How does a small helical protein grip a surface made largely of loops, acidic side chains and exposed backbone, with only scattered hydrophobic patches? Polar groups must give up water to be buried, and that cost is repaid only if they find well-placed partners. This is the problem posed by a site on a bacterial ribosomal protein S18 acetylase RimI-like enzyme. All structures and changes in binding here are computed, not measured.

The target sequence is: METLRELLIEDYEQCMELWGNTEGMALSDADSKESIYRYLVRNPGMSFVATEGDRVIGTILCGHDGRRGYIYHVAVDTAYRGRAIGQKLAKAGLDKLREEGIAKCHIMVIEENEIGNYFWAKSGWSRRDGILLYSSNT

The starting design, a 93-residue minibinder, is: MTRRELVARLFRLSRRLAALFRAEDSPAYYIFSAQERKRRAAAASGRYPPSRVRGFRRSLIAYLLENLNYSDNPEIRRLLREVRRVLRELERV

Here is the predicted structure of the unmutated complex.
């Protein structure tokens, strides 16, 4: 039986193992331990892990910039898929955003991640067309 | 190159990148090290499933898209260019 609880920096190593093993998961310098800690401090209580015993089997990073919510790194251990864990994690994040007064949340999913795109569509999220994402390094 | 040769090259590039990313203490290490561990496990069992290649390809695409510019490390940049070239060739095979 899985339990959802706040993601804490002590979970970092288990999260990195899960993320590194998750197809379609992007990792960058934003995922260093220092960067994740900063993210959690900036967005207290908004990120969650799903656990079975001491084992992290699912994650969500959730936060906002005062205007829109953003979800990153939604992952569920393949051995535990099919139990709606991803949906429970997403709900927990959205509930926190609503408490913060944030009415809209985004997630970016690469086109080739068929499983991820199917999950979000079946979970009732709307795909946004006609918008381009432009990025620059700072 | 054949599909088999391209896949072998992709994993060799991945091993070198894992070592370089580990030396830089980069989170990218986890993507490449996870794939090497999966490859070793498959080799030890005497099987190399095609699904492993597809999953690895997706993770590499995600990495390349997230990291618009290559590393400031010239060796990593060279290896990532080669990864991109191998991925393009695999699309055609």
């Amino acid at each position: 039986m899985e339990t959802l609880r706040e993601l804490l920096i002590e979970d970092y190593e288990q999260c990195m193992e899960l993320w590194g093993n998750t197809e379609g998961m992007a990792l960058s310098d934003a995922d260093s331990k220092e960067s994740i800690y900063r993210y959690l401090v900036r967005n207290p209580g908004m990120s969650f892990v799903a656990t079975e015993g001491d084992r992290v089997i699912g994650t969500i990073l959730c936060g906002h910039d005062g205007r829109r919510g953003y979800i990153y790194h939604v992952a569920v251990d393949t051995a535990y898929r099919g139990r709606a864990i991803g949906q429970k994690l997403a709900k927990a994040g959205l509930d926190k955003l609503r408490e913060e007064g944030i009415a809209k949340c985004h997630i970016m999913v690469i086109e080739e991640n068929e499983i991820g795109n199917y999950f979000w569509a079946k979970s009732g999220w709307s795909r946004r067309d006609g918008i381009l994402l432009y990025s620059s390094n700072t | 190159m054949t599909r088999r040769e391209l896949v072998a090259r992709l994993f060799r590039l991945s091993r070198r990148l894992a070592a370089l990313f580990r030396a830089e203490d980069s989170p990218a290490y986890y993507i490449f090290s996870a794939q090497e561990r999966k490859r070793r496990a498959a080799a030890a069992s005497g099987r190399y499933p095609p699904s492993r290649v597809r999953g690895f390809r997706r993770s590499l695409i995600a990495y390349l898209l997230e990291n618009l510019n290559y590393s400031d490390n010239p060796e990593i940049r060279r290896l990532l260019r080669e990864v991109r070239r191998v991925l393009r060739e695999l699309e055609r095979v």

The binder faces the target with helix 2, helix 3 and the loop that follows. Each trial applies mutations to the best binder so far, called the baseline. Because the mutations arrive in groups, an outcome belongs to the whole group.

Q: Trial 1 combines p.Arg37Lys in helix 2 with p.Ala62Gln and p.Tyr63Phe in helix 3. What happens?

A: The combination is predicted to be harmful. In the baseline, Arg37 forms a salt bridge with target Glu17, Ala62 rests against target Gly24 and Ala26, and Tyr63 grazes target Leu27. The variant cannot be placed reliably, so its contacts are unknown. Glutamine may be too long for the space that alanine's methyl group occupies.

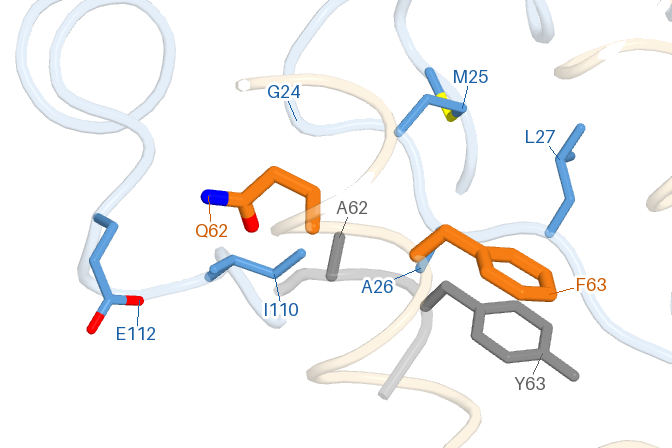
The mutations p.Ala62Gln and p.Tyr63Phe, with old side chains gray, new ones orange and target residues, including Gly24, Ala26 and Leu27, blue. These views use one predicted model apiece and draw its polar contacts as dashes; the text counts only contacts that most of the models share.

Q: What follows from p.Arg57Val in helix 3, with p.Leu68Met and p.Asn69Thr in the loop after it?

A: These are predicted to be harmful, and the starting design remains the baseline. There, Leu68 lies against target Ser135, while Arg57 and Asn69 only brush target Glu112 and Asn137, respectively. No dependable complex emerges for the variant. Losing a positive charge near an acidic patch could matter, but such light contacts explain little.

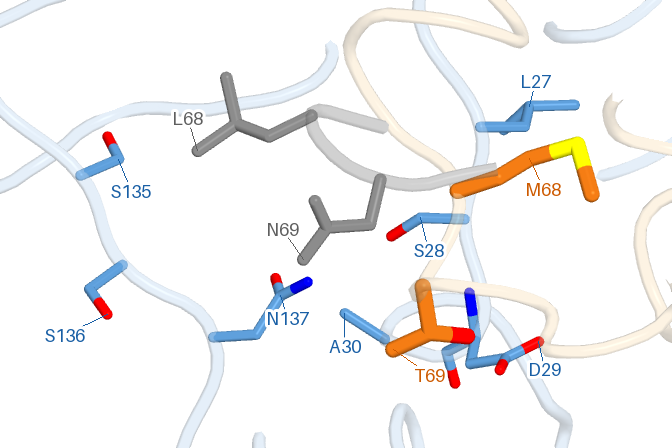
The mutations p.Leu68Met and p.Asn69Thr, overlaid on the baseline pose near target Ser135, Ser136 and Asn137.

Q: Trial 3 adds charges through p.Ala34Arg in helix 2, p.Ser59Asp in helix 3 and p.Asn69Asp in the loop. How does it fare?

A: It is predicted to be harmful and is dropped. Baseline Ala34 sits against target Asn21, Ser59 skims target Thr22, Glu23 and Gly24, and Asn69 skims target Asn137. The variant's position is uncertain, though an aspartate beside target Glu23 would plausibly be repelled.

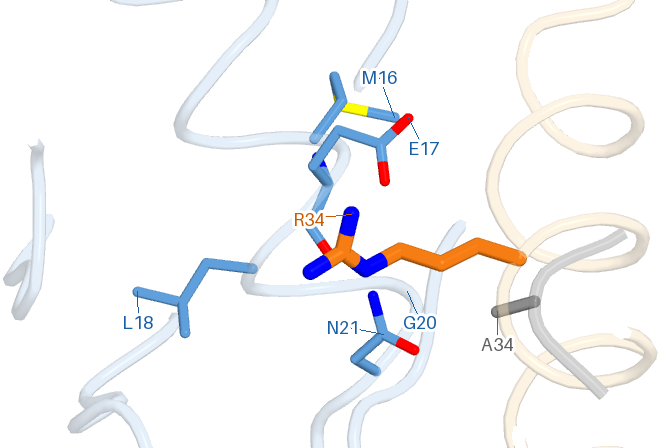
The mutation p.Ala34Arg, superimposed on the baseline pose beside target Glu17, Gly20 and Asn21.

Q: What about p.Pro27Ala and p.Lys38Gly in helix 2, together with p.Ser59Gln?

A: The predicted effect is harmful, so none is kept. Pro27 nestles against target Ser28, Asp29, Asp31 and Ser32, Lys38 hydrogen-bonds to the backbone of target Asn21, and Ser59 lies near target Glu23. The new contacts are unresolved. Alanine offers less surface than proline's ring, and glycine tends to loosen a helix, so either might contribute.

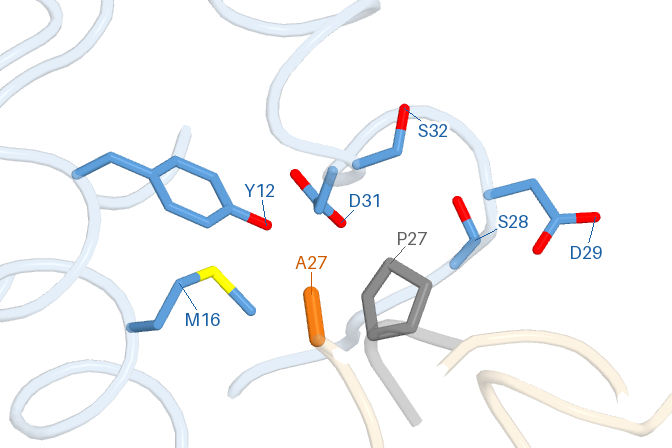
The mutation p.Pro27Ala, set on the baseline pose with target Ser28, Asp29, Asp31 and Ser32.

Q: Trial 5 brings p.Ile31Gln and p.Ser33Arg in helix 2, together with p.Ser59Thr. What is the result?

A: The set is predicted to be very helpful, and all three mutations enter the baseline. Ile31 leaned on target Leu27, whereas Gln31 lies against target Gly20 and hydrogen-bonds to the backbone of target Trp19, Gly20, Thr22 and Met25. Ser33 had no lasting partner, but the longer, positive Arg33 makes a salt bridge with target Glu17. Thr59 turns serine's glancing contact into a hydrogen bond with the backbone of target Gly24.

Unchanged binder residues adjust too. Lys38 gains a salt bridge with target Glu23, and Tyr63 settles against target Ala26 and hydrogen-bonds to the backbone of target Leu27, while Glu66 loses its hydrogen bond to target Ser28. Better pairing of charges and backbone groups probably underlies the gain, although no mutation can be credited alone.

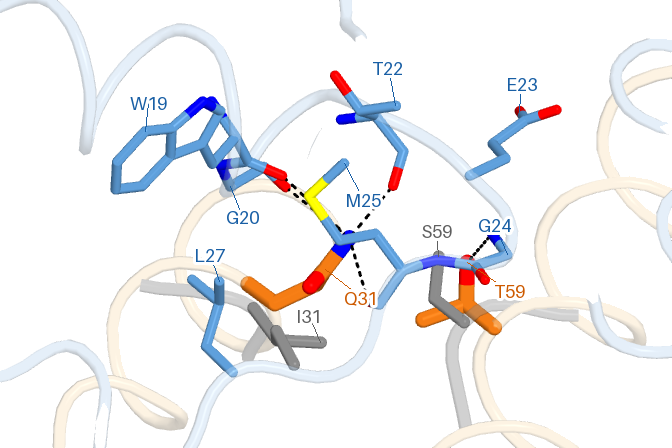
The mutations p.Ile31Gln and p.Ser59Thr with target Trp19, Gly20, Thr22, Gly24, Met25 and Leu27.

Q: How does the binder respond to p.Ser51Glu in helix 3, plus p.Tyr70Lys and p.Ser71Ile in the loop?

A: They are predicted to be very harmful and are discarded. Neither Ser51 nor Ser71 has a consistent target contact, but Tyr70 lies against target Ser135 and Asn137, and its backbone hydrogen-bonds to the latter. The variant yields no trustworthy arrangement. A flexible, charged lysine may be a poor substitute for a broad ring.

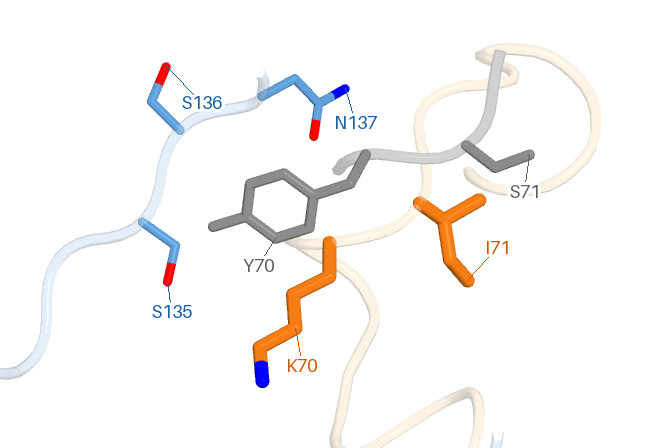
The mutations p.Tyr70Lys and p.Ser71Ile, overlaid on the baseline pose by target Ser135, Ser136 and Asn137.

Q: Trial 7 makes p.Lys38Arg in helix 2, with p.Tyr63Phe and p.Glu66Leu in helix 3. Which way does it go?

A: It is predicted to be strongly harmful, and the baseline stands. Lys38 pairs with target Glu23, Glu66 touches target Ala26 and Ser28, and Tyr63 hydrogen-bonds to the backbone of target Leu27. Where the variant sits is unclear. Phenylalanine lacks tyrosine's hydroxyl and also featured in trial 1, which suggests, without proving it, that the hydroxyl matters.

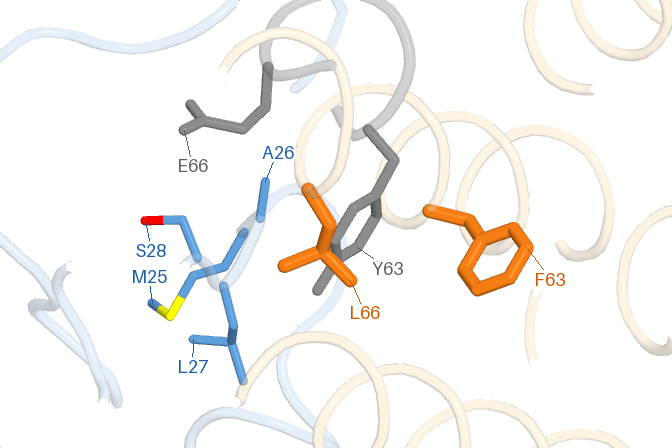
The mutations p.Glu66Leu and p.Tyr63Phe, placed on the baseline pose near target Ala26, Leu27 and Ser28.

Q: What comes of p.Ala28Ile in helix 2, p.Gly55Asn in helix 3 and p.Asp72Ser in the loop?

A: Together they are predicted to be very harmful, so they are left behind. The original residues only graze target Leu27, Glu23 and Asn137, respectively, and the variant has no reliable placement. Larger side chains at binder positions 28 and 55 might crowd the interface, but the contacts do not account for so large an effect.

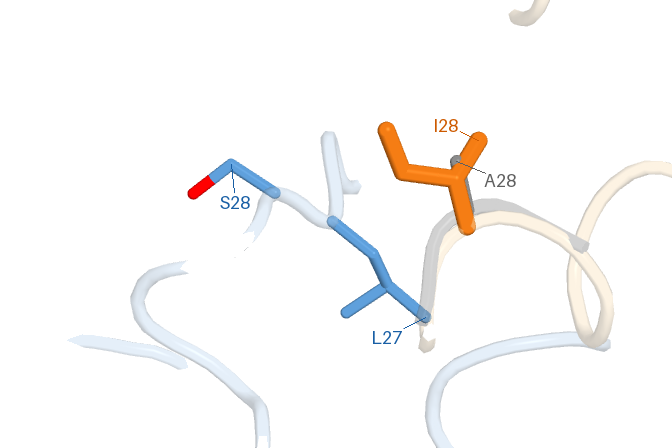
The mutation p.Ala28Ile beside target Leu27 and Ser28.

Q: Trial 9 joins p.Ala34Gln and p.Lys38Leu in helix 2 to p.Leu65Gln in helix 3. What does that do?

A: The change is predicted to be highly harmful and is not retained. In the baseline, Ala34 meets target Asn21, Lys38 pairs with target Glu23, and Leu65 rests on target Ile110. The new geometry is uncertain, but leucine cannot form a salt bridge, and polar glutamine is probably a poorer neighbour for the hydrophobic isoleucine.

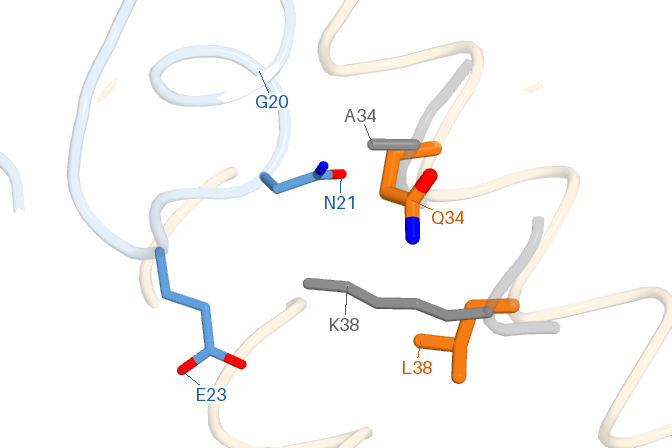
The mutations p.Ala34Gln and p.Lys38Leu with target Gly20, Asn21 and Glu23.

Q: And p.Thr59Lys and p.Leu65Ile in helix 3, with p.Tyr70Arg in the loop?

A: This group is predicted to be very harmful, leaving the baseline unchanged. It alters the residues that hydrogen-bond to target Gly24, touch target Ile110 and cover target Ser135 and Asn137, and no credible complex results. The long, charged replacements may fit badly, and even isoleucine, which branches closer to the backbone than leucine, presents a different shape.

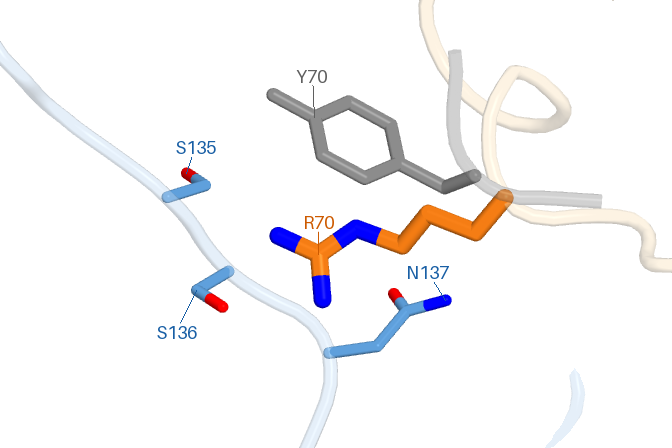
The mutation p.Tyr70Arg, superimposed on the baseline pose near target Ser135, Ser136 and Asn137.

Q: Trial 11 introduces p.Tyr30Glu and p.Ala34Gln in helix 2, along with p.Thr59Arg. How does it compare?

A: A strongly harmful effect is predicted, and the variant is set aside. Baseline Tyr30 lies on target Met16, Ala34 meets target Asn21, and Thr59 bonds to target Gly24. The replacements cannot be located with confidence. Glutamate seems ill suited to a hydrophobic methionine, particularly with the acidic target Glu17 next door.

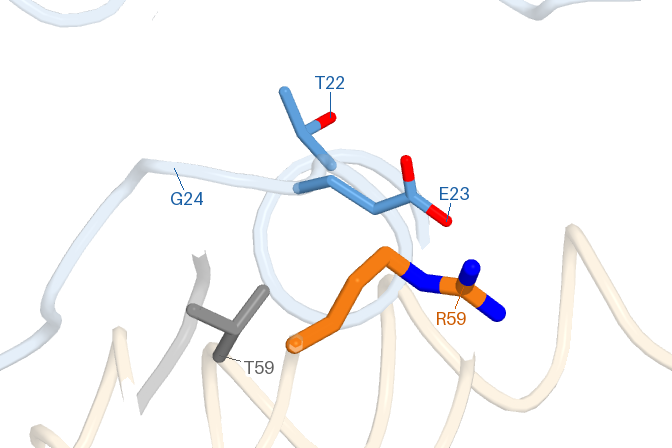
The mutation p.Thr59Arg, overlaid on the baseline pose by target Thr22, Glu23 and Gly24.

Q: What happens with p.Gln31Phe in helix 2, p.Arg58Lys in helix 3 and p.Tyr70Phe in the loop?

A: They are predicted to be helpful, and this variant becomes the baseline. Phe70 keeps tyrosine's contacts, including the backbone hydrogen bond to target Asn137, and adds contact with target Ser136. Lys58 still touches target Glu112 and pairs with target Glu114, but lacks arginine's salt bridge to target Glu23. Phe31 gives up glutamine's hydrogen bonds and merely brushes target Gly20. Elsewhere, Lys38 loses its salt bridge to target Glu23, and Ala62 no longer rests against target Gly24.

With so much lost, the contacts do not readily explain the gain. They do suggest that neither the Gln31 hydrogen bonds nor the bridges to target Glu23 are indispensable.

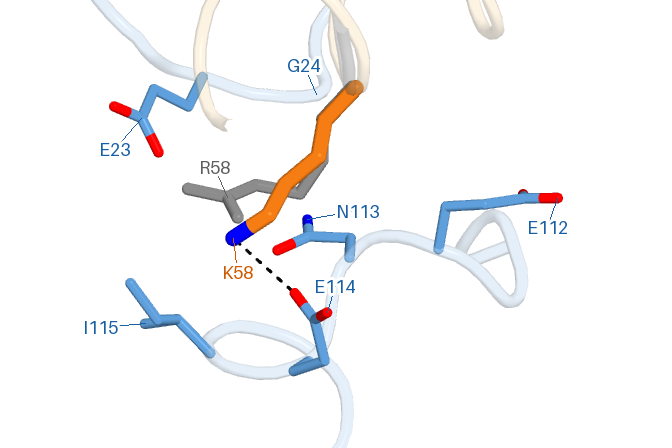
The mutation p.Arg58Lys with target Glu23, Glu112 and Glu114.

Q: Trial 13 places p.Pro27Tyr, p.Arg33Asn and p.Ala34Tyr in helix 2. What is the effect?

A: It is predicted to be very harmful, so the baseline holds. Pro27 fits against target Ser28, Asp31 and Ser32, Arg33 pairs with target Glu17, and Ala34 skims target Gly20 and Asn21. The variant's binding mode is unresolved. Asparagine removes a complementary charge, and the tyrosines may be too bulky where small residues sat.

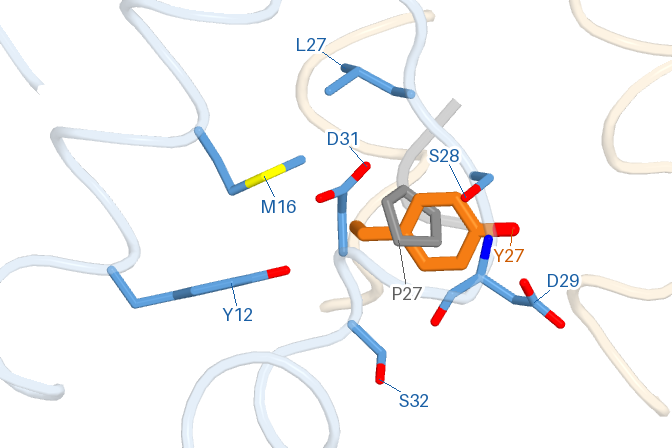
The mutation p.Pro27Tyr among target Tyr12, Ser28, Asp31 and Ser32.

Q: How do p.Lys38Gln in helix 2, p.Ala62Asn in helix 3 and p.Phe70Ser in the loop perform?

A: These mutations are predicted to be highly harmful and are not carried forward. Lys38 now only grazes target Asn21, whereas Ala62 sits against target Ala26 and Phe70 spans target Ser135 to Asn137. Without a dependable model of the variant complex, crowding at binder position 62 and loss of the ring at 70 are both plausible causes.

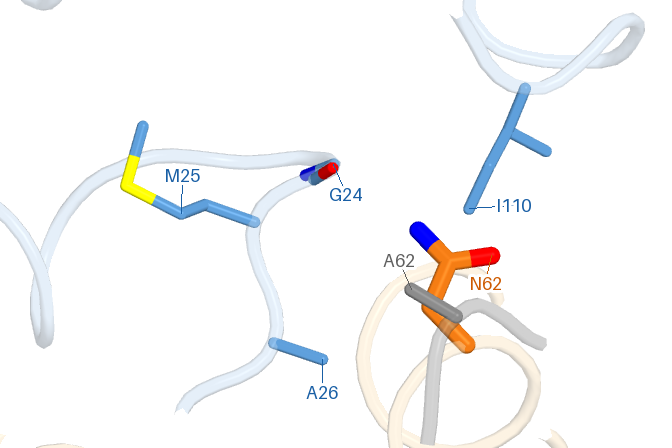
The mutation p.Ala62Asn near target Gly24, Met25, Ala26 and Ile110.

Q: Trial 15 combines p.Ser26Asn, in the loop before helix 2, with p.Arg37Ala and p.Thr59Tyr. What results?

A: The trio is predicted to be very harmful and is dropped. Asn26 lightly touches target Leu27, Ser28 and Asp29, where serine had no stable contact. Tyr59 lies along target Thr22 to Gly24 and hydrogen-bonds to the backbone of target Glu23, replacing threonine's bond to Gly24. Glu66 regains its hydrogen bond to target Ser28, but Ala37 loses the salt bridge to target Glu17. That loss, or the strain of accommodating tyrosine, may outweigh the added contacts.

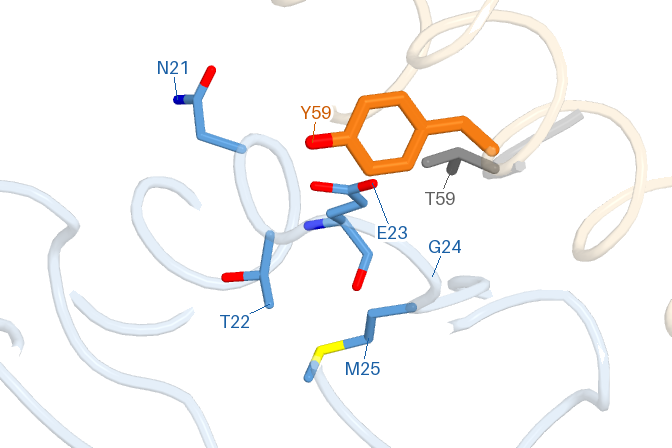
The mutation p.Thr59Tyr beside target Thr22, Glu23 and Gly24.

Q: What of p.Pro27Thr and p.Tyr30Leu in helix 2, together with p.Thr59Lys?

A: They are predicted to be strongly harmful, and the baseline is retained. They replace the proline against target Ser28, Asp31 and Ser32, the aromatic ring on target Met16, and the threonine bonded to target Gly24. The variant finds no convincing position, perhaps because contacts on both helices are disturbed at once.

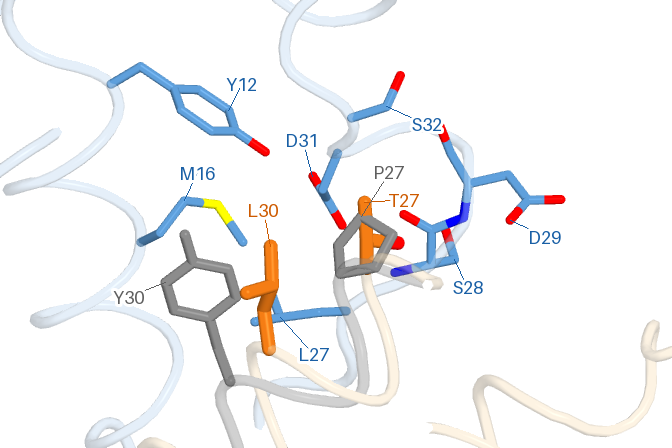
The mutations p.Pro27Thr and p.Tyr30Leu, set on the baseline pose with target Met16, Ser28, Asp31 and Ser32.

The best design overall comes from trial 12 and is predicted to bind far better than the start, with a confidently modelled interface. Its net mutations are p.Ile31Phe, p.Ser33Arg, p.Arg58Lys, p.Ser59Thr and p.Tyr70Phe.

Its sequence is: MTRRELVARLFRLSRRLAALFRAEDSPAYYFFRAQERKRRAAAASGRYPPSRVRGFRKTLIAYLLENLNFSDNPEIRRLLREVRRVLRELERV

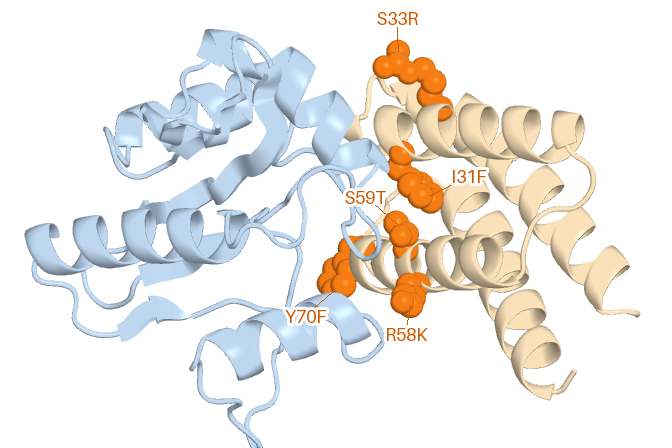
The whole final complex, with the target pale blue, the binder pale orange and side chains that differ from the start as orange spheres.

For this target, the predictions favor positive side chains facing its glutamates: binder Arg33 and Arg37 at target Glu17, and Lys58 at target Glu114. Along the target loop from Gly24 to Ser32, they favor a compact hydrogen-bonding threonine at binder position 59, a small alanine at 62, a tyrosine with its hydroxyl at 63, glutamate at 66 and proline at 27. Aromatic and aliphatic side chains supply the remaining contact, with Tyr30 on target Met16, Ile61 on target Glu112, Leu65 on target Ile110 and Phe70 across target Ser135 to Asn137. Binder position 31 appears more permissive, since both glutamine and phenylalanine occur in improved designs.

The predictions disfavor long or charged side chains at binder position 59, added bulk at 34 and 62, replacing the rings at 27, 30 and 70, and removing the positive charges facing target Glu17. Each of these preferences is inferred from mutations made in groups, so none is established for a single position alone.